A nanobody against RNA polymerase subunit K

A glutamate sat on a helix of the target, carrying a negative charge on its side chain and offering a hydrogen-bonding partner in its backbone. Around it lay lysines, an arginine, a few leucines and a C-terminal tail with glycines and serines. This was the binding site on DNA-directed RNA polymerase subunit K from a Thermoproteota archaeon, and the binder was a 118-residue nanobody. All structures and binding outcomes described here were predicted by computer, and none was measured in a laboratory.

Target sequence: MNSWCKLGPKRLTKYEKVKIVTIRALQLAKGAPPLLKDIPPYLRSPIEIAERELEAGVLPIVVERATKGGRVCRIKVKELLGHSGKS

Starting nanobody: QVQLQESGGGLVQAGGSLRLSCAASGTTISNFRMGWYRQAPGKEREFVATIFADDGTIYADSVKGRFTISRDNAKNTVYLQMNSLKPEDTAVYYCAVRTFSLLGRKYWGQGTQVTVSS

The two are predicted to dock like this:
Amino acid sequence: MNSWCKLGPKRLTKYEKVKIVTIRALQLAKGAPPLLKDIPPYLRSPIEIAERELEAGVLPIVVERATKGGRVCRIKVKELLGHSGKS
Amino acid sequence: QVQLQESGGGLVQAGGSLRLSCAASGTTISNFRMGWYRQAPGKEREFVATIFADDGTIYADSVKGRFTISRDNAKNTVYLQMNSLKPEDTAVYYCAVRTFSLLGRKYWGQGTQVTVSS
């Protein structure tokens, strides 16, 4: 996370998680290959696969957050997953 | 049942090195992000390092350049190489994994003590 981009909590919000999982699940449902190896053969739900991909930190994505002044701050999802130490 | 066991802690002089290990059982770790955390007496547990399923890593600012997280999937084990240790690195070090789902359970090891003397 760059030093000037300090908007919001050092974790993904529930809204950000839902949006990421929904978009990724649609990609998987359209035939995008999963980014995880060794997915159990019985696991066919695009939503469940997308959730696992997010939690594993393999999605190459950023989230955008806006300042009150209108500047957009872009944060790598990995940065928001790695600092979360709580349950 | 997921279990994590840390090892490799001990007493070391400032400037020295230690390598911590976290052996996992009850699950294969290759598809999960794994993390190291630490807690000094009287302080809250703090983030140290994370390794993601694609082997990407991130570190707390206080340890960047000194600590390296790594993983050996064949041994189902995560490591923390700690170099240039300082007295302020003294803490109990915990390994953690978050398994499936957005509400997924986080599993913690029992911790290993690292003490850095001046």

Residues are numbered sequentially along each chain, without an antibody numbering scheme. The glutamate was the target's E55, and the starting nanobody formed salt bridges to it through R33 in CDR1 and R98 in CDR3. CDR2 lay against the target's A56 to V58 and K78 to G82, while the framework residues Y37 and F47 met the target's tail. Each trial made one or more mutations in the incumbent, the best nanobody so far, and was ranked against it.

Trial 1, F32→S + I58→V + L103→F, ranked far worse. The complex could no longer be placed with confidence. The binder's I58, in CDR2, had rested against the target's E79 and G82, whereas F32 and L103 had no steady contact with the target. Removing the aromatic ring at position 32 may have altered the shape of CDR1, but the three effects could not be separated.

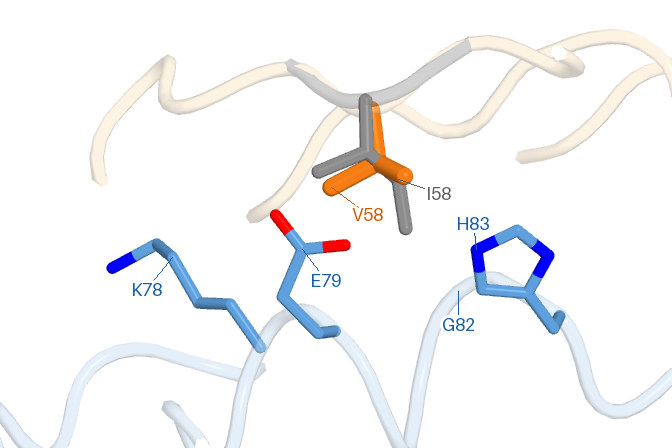
I58→V near the target's E79 and G82, with the variant laid onto the earlier pose, the old side chain in gray, the new one in orange and target residues in blue. These views use one predicted model apiece and draw its polar contacts as dashes; the text follows the consensus of the predictions, so the two can differ.

Trial 2 made R98→L in CDR3 and ranked worse. The arginine had paired with the target's E55 and hydrogen-bonded to the backbone of its K86. Leucine could only lean against the target's E55 and S87, and the binder's K106 also lost its hydrogen bond to the backbone of the target's S84. A purely hydrophobic side chain seemed a poor match for this polar spot.

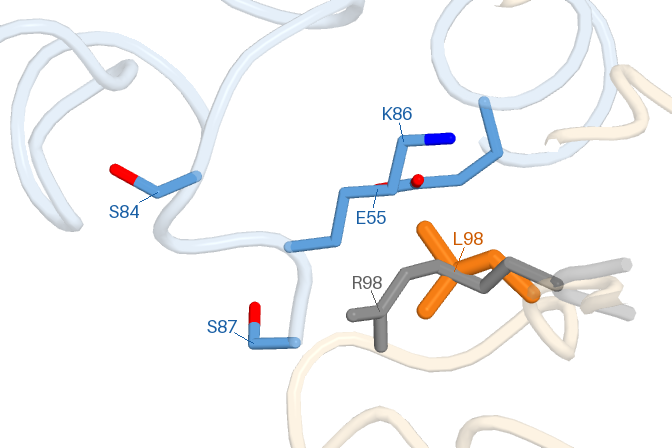
R98→L with the target's E55, S84, K86 and S87.

In trial 3, R33→G ranked far worse. The binder's R33 had formed a salt bridge with the target's E55, hydrogen-bonded to the backbone of that same residue and lain against the target's L81. Glycine has no side chain for any of these jobs, which probably explains why no reliable binding arrangement emerged.

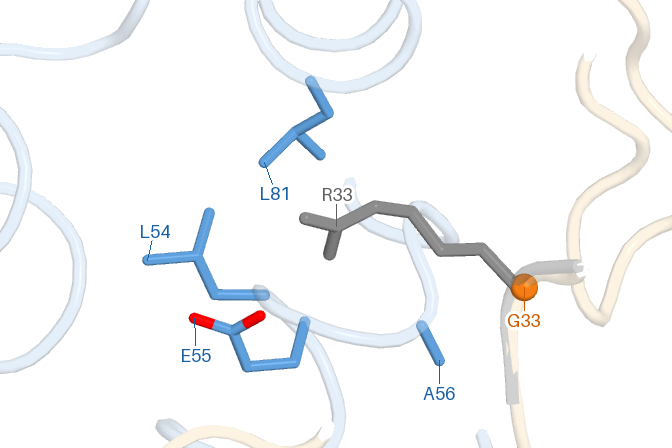
R33→G, laid onto the earlier pose, with the target's E55, A56 and L81.

R98→H, in trial 4, ranked about the same as the incumbent. Histidine gave up both of the arginine's polar links and only grazed the target's S84. The salt bridge from position 98 was therefore dispensable, and its loss alone could not account for the leucine result. Histidine may have done better than leucine because it is polar and left the hydrogen bond from the binder's K106 in place.

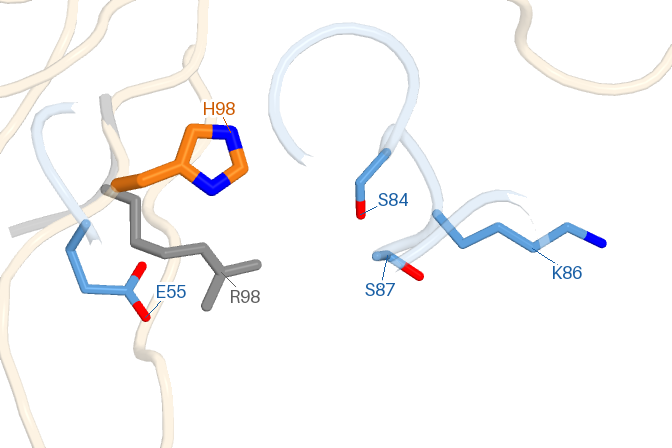
R98→H with the target's E55, S84 and K86.

Trial 5 combined N31→D + A53→Y + I58→N and ranked far worse, with no dependable model of the complex. The binder's N31 had touched the target's L36 and hydrogen-bonded to the backbone of its K37. The binder's A53 had sat against the target's A56, backbone bonded to backbone. Such a close approach may leave little room for tyrosine, though the changes at 31 and 58 could also have contributed.

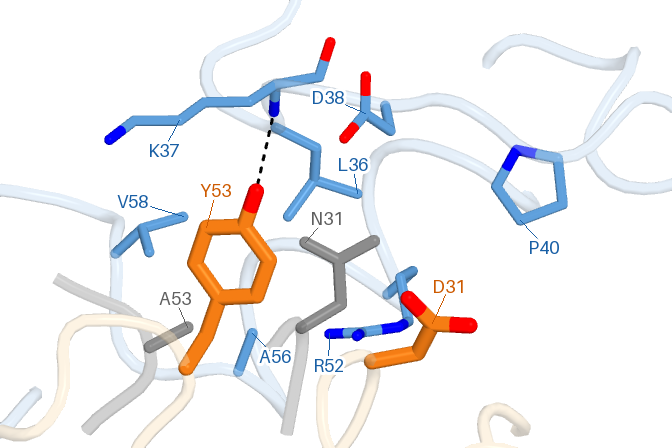
A53→Y and N31→D with the target's L36, K37, D38 and A56.

The mutations of trial 6, R33→K + R98→I + S101→D, ranked far worse. Both arginines that had paired with the target's E55 were replaced, and an acidic side chain arrived where the binder's S101 had brushed that glutamate. The prediction did not settle on a convincing complex. Weaker attraction and new repulsion around the target's E55 would be a plausible joint cause.

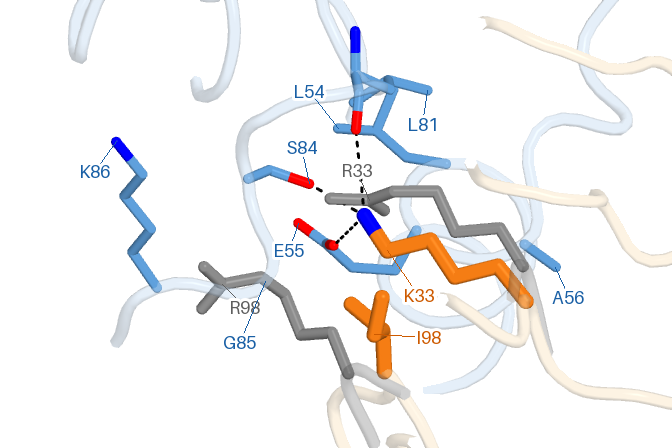
R33→K and R98→I with the target's E55, L81 and K86.

Trial 7, R33→Y + G56→F + I58→L, also ranked far worse and left the nanobody's position uncertain. Tyrosine could not reproduce the salt bridge from the binder's R33 to the target's E55. Phenylalanine added bulk to CDR2 where glycine had only skimmed the target's K78, and leucine reshaped the side chain facing the target's E79 and G82. Losing R33 may have been enough, given trial 3.

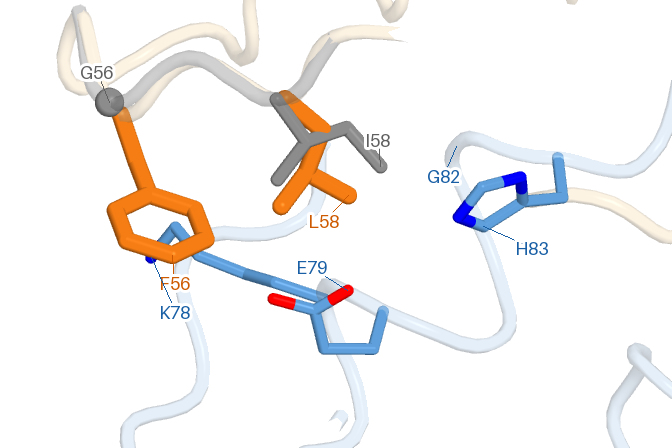
I58→L and G56→F, laid onto the earlier pose, with the target's K78, E79 and G82.

With D54→S alone, trial 8 ranked far worse. This CDR2 aspartate had formed a salt bridge with the target's K78 and nestled against its V58. Serine is shorter and uncharged, and the variant had no well-defined place on the target. The result suggested that this charge pair was a second anchor, alongside the one made by the binder's R33.

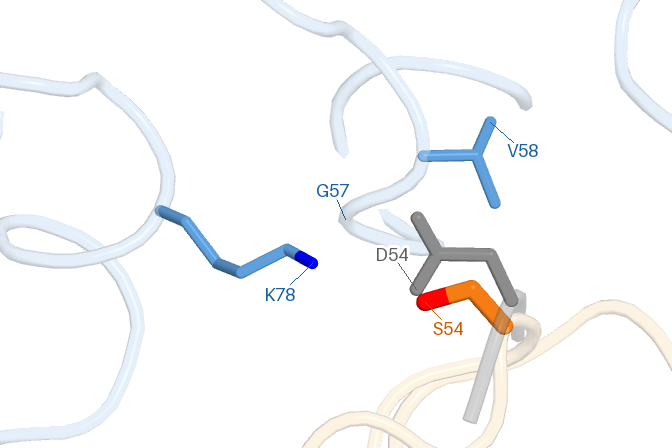
D54→S with the target's G57, V58 and K78.

Trial 9 made R98→K, which ranked better and became the incumbent. Lysine kept the salt bridge to the target's E55 and also lay against that residue, while giving up the bond to the backbone of the target's K86. Elsewhere, the binder's W108 reached the target's G85, and the binder's T50 eased away from the target's G82. The slimmer side chain may have fitted more comfortably, even though it came close to the like charge of the target's K17.

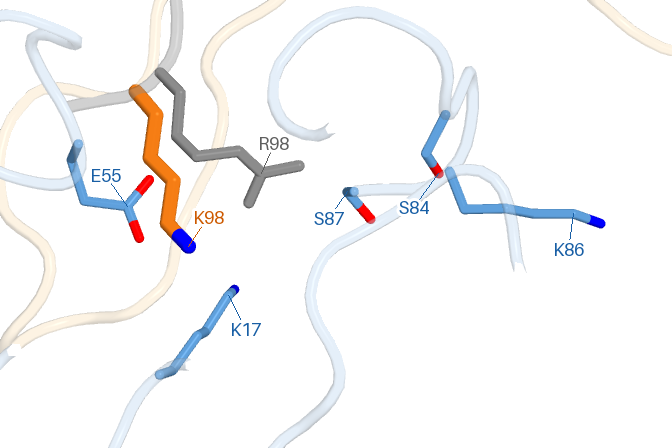
R98→K with the target's K17, E55 and K86.

In trial 10, R33→K + A53→T + L102→A ranked far worse, and no credible complex was predicted. Lysine kept the charge at position 33 but lacks arginine's broad hydrogen-bonding head, which in the incumbent reached the backbones of the target's E55 and L81. Threonine added a branch beside the target's A56, while the binder's L102 had made only a glancing contact with the target's E51. The first two changes were the likelier causes, but neither was isolated.

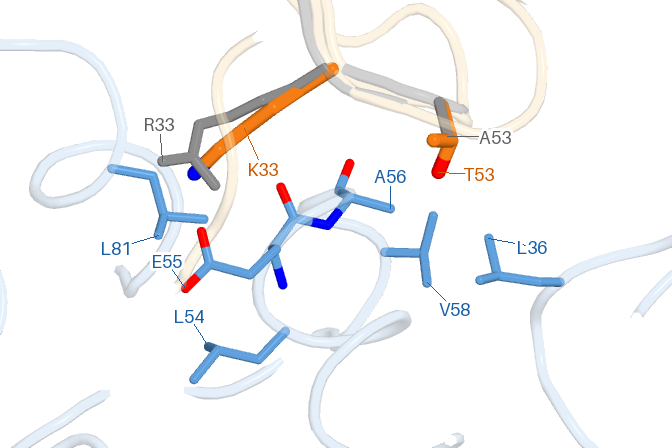
R33→K and A53→T, laid onto the earlier pose, with the target's E55, A56 and L81.

T50→Q ranked better in trial 11 and was carried forward with K98. The CDR2 threonine had by then been scarcely in contact with the target's G82, and the longer glutamine hydrogen-bonded to the backbone of the target's L81. Its reach probably suited this exposed stretch of main chain. The rest of the interface adjusted too: the binder's R105 bonded to the target's S87, the binder's L102 met the target's E55, and K98 no longer crowded the target's K17. The binder's F47 and I58 lost their contacts with the target's G82 and E79, respectively.

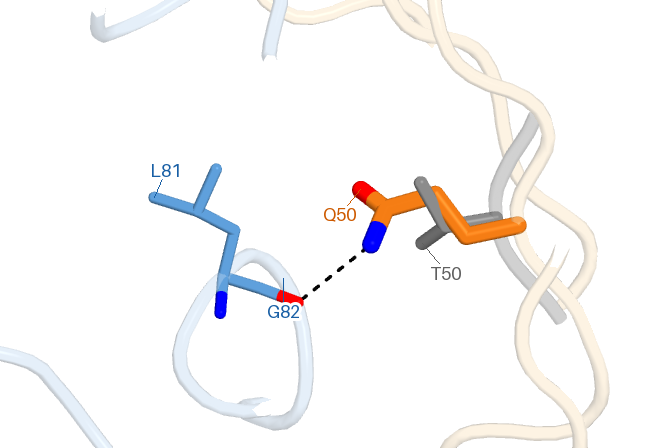
T50→Q with the target's L81 and G82.

Trial 12 brought R33→N + I58→E + F100→W and ranked far worse. Some contacts looked attractive. Tryptophan in CDR3 spread from the target's R52 onto its L36, P40 and L43, and the new glutamate hydrogen-bonded to the target's H83. However, asparagine made only faint contact with the target's E55, A56 and L81, and the binder's L102 and R105 lost contacts as well. The new interactions apparently could not make up for these losses, of which R33 was probably the most serious.

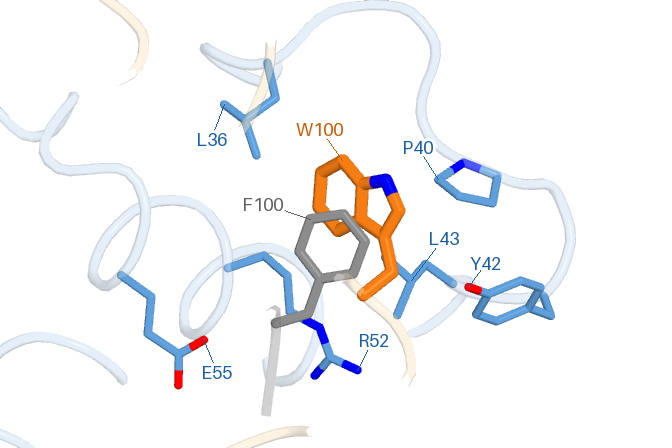
F100→W with the target's L36, P40, L43 and R52.

Trial 13, F52→Y in CDR2, ranked worse. Tyrosine kept the ring's contacts with the target's G57, K78 and L81 and added a hydrogen bond to the backbone of that K78. The binder's L102 gained contacts with the target's K17 and V21, while the bond from the binder's R105 to the target's S87 disappeared. These changes did not clearly explain the drop.

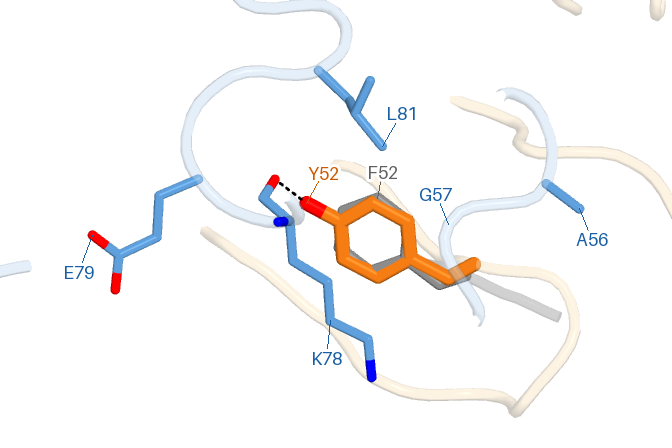
F52→Y with the target's G57, K78 and L81.

The combination Q50→T + D55→G + L102→Y ranked worse in trial 14. Threonine returned to the target's G82, giving up glutamine's bond to the backbone of the target's L81. Tyrosine made no steady contact where leucine had rested on the target's E51 and E55, and the binder's position 55 stayed off the interface. Framework contacts along the tail shifted, and the binder's R105 again lost the target's S87. Undoing the gain of trial 11 probably contributed.

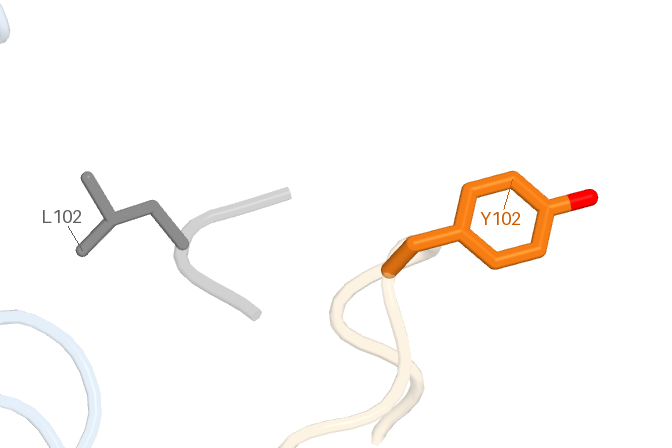
L102→Y, with the old binder laid onto the new pose and no target residue close enough to be drawn.

For trial 15, I58→N left the ranking essentially unchanged, and the incumbent stayed. Isoleucine had been lying against the target's H83, whereas asparagine only brushed the target's K78 and E79. Position 58 evidently did not need to be hydrophobic. The bond from the binder's R105 to the target's S87 vanished here too, so losing it did not necessarily bring a penalty.

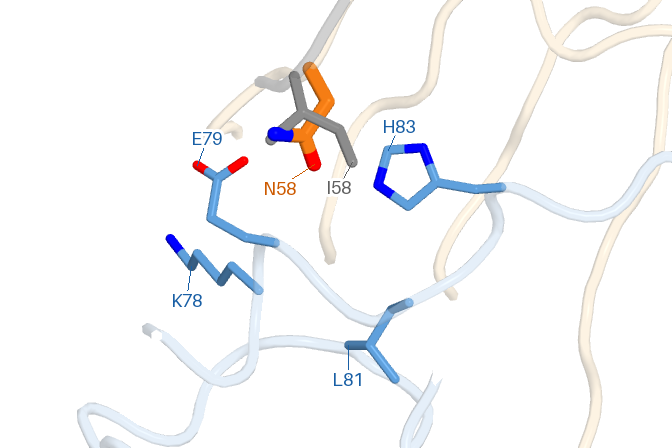
I58→N with the target's K78, E79 and H83.

Trial 16 joined F52→Y + I58→N + T99→H and ranked better, so all three entered the incumbent. Tyrosine again bonded to the backbone of the target's K78, though it no longer lay against the target's L81. Asparagine now hydrogen-bonded to the target's H83. Histidine, like the threonine before it, was on the fringe of the target's E55, and the binder's L102 lost its contact with that glutamate. Neither Y52 nor N58 had helped alone, and H99 was never tested alone, so the gain could be credited only to the combination.

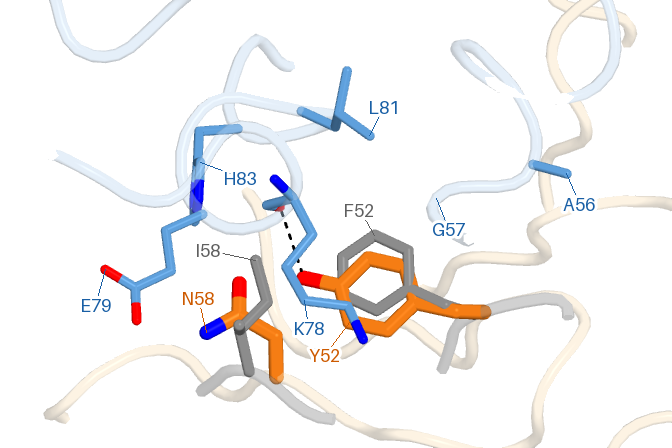
F52→Y and I58→N with the target's G57, K78, L81 and H83.

Y52→K ranked far worse in trial 17, leaving no trustworthy arrangement of the two proteins. The tyrosine ring had covered the target's G57 and K78 and bonded to the backbone of the latter. Lysine removed that flat surface and would have put a positive charge beside the target's own lysine, and either effect could have been responsible.

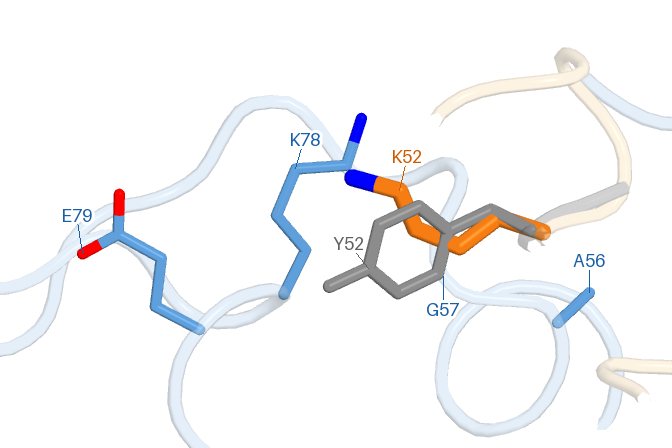
Y52→K, laid onto the earlier pose, with the target's G57, K78 and E79.

Trial 18 applied R33→G to this incumbent, and it ranked far worse. The arginine had still been gripping both the side chain and the backbone of the target's E55 while resting on the target's A56 and L81. Without it, the binding mode once more became uncertain. The improvements elsewhere had apparently not reduced the nanobody's dependence on this residue.

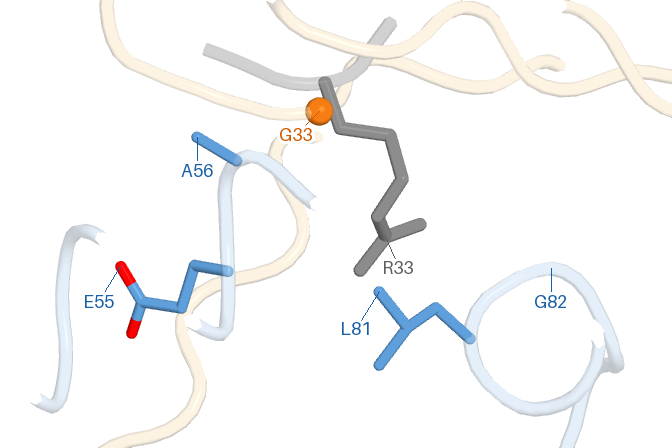
R33→G with the target's E55, A56 and L81.

In trial 19, N58→K ranked worse. Lysine formed a salt bridge with the target's E79 and lay against its H83, but the asparagine's hydrogen bond to that histidine was gone. Holding a long, charged side chain in place may have cost more than the new pairing returned, although the contacts alone did not settle this.

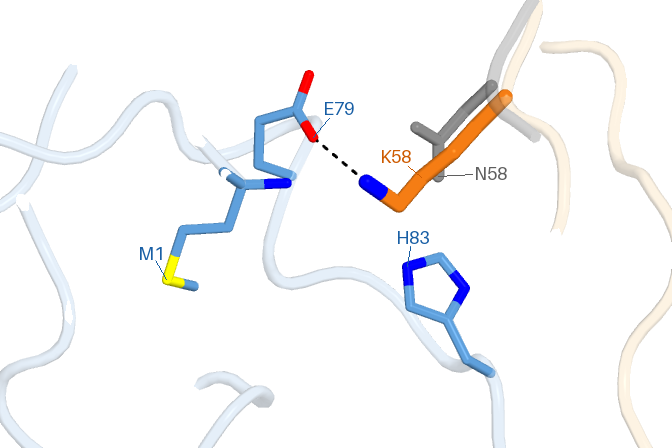
N58→K with the target's E79 and H83.

The best design overall was the one from trial 16, carrying T50→Q + F52→Y + I58→N + R98→K + T99→H. It ranked far better than the starting nanobody, and its interface was predicted with confidence.

Final nanobody: QVQLQESGGGLVQAGGSLRLSCAASGTTISNFRMGWYRQAPGKEREFVAQIYADDGTNYADSVKGRFTISRDNAKNTVYLQMNSLKPEDTAVYYCAVKHFSLLGRKYWGQGTQVTVSS

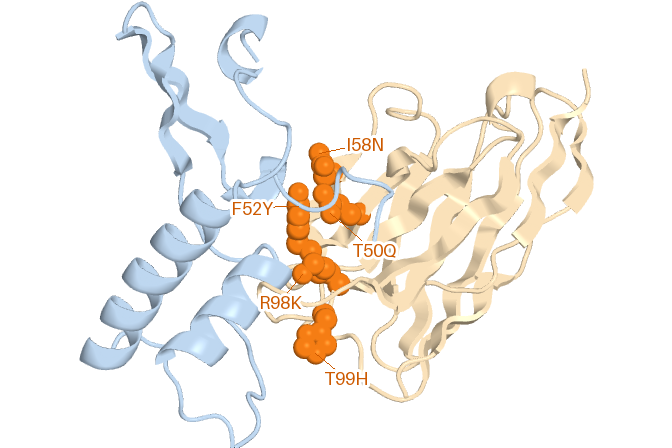
The final complex, with the target in pale blue, the nanobody in pale orange and the side chains that differ from the start as orange spheres.

The predictions favored a binder built around two charge pairs: an arginine at position 33 holding the side chain and backbone of the target's E55, and an aspartate at 54 facing the target's K78. Between these anchors they favored an aromatic ring at 52 over the target's G57 and K78, with tyrosine succeeding only alongside N58 and H99. A small alanine at 53, close against the target's A56, was retained throughout, though larger residues were tried only in combinations.

Toward the target's tail, the preferred side chains were polar and neutral: glutamine at 50 to reach the backbone of the target's L81, and asparagine at 58, in that same trio, to meet the target's H83. The binder's Y37, R45, F47, R105, K106 and W108 lined the tail in the final model but were never varied. At position 98, beside the target's E55, lysine ranked best, arginine and histidine were comparable, and leucine was worse.

The predictions argued against replacing R33 or D54, against a hydrophobic side chain at 98, and against lysine at 52 or 58. They also gave little reason to chase contacts for their own sake, since an extra hydrogen bond, a new salt bridge and a wider hydrophobic patch each appeared in a design that ranked worse.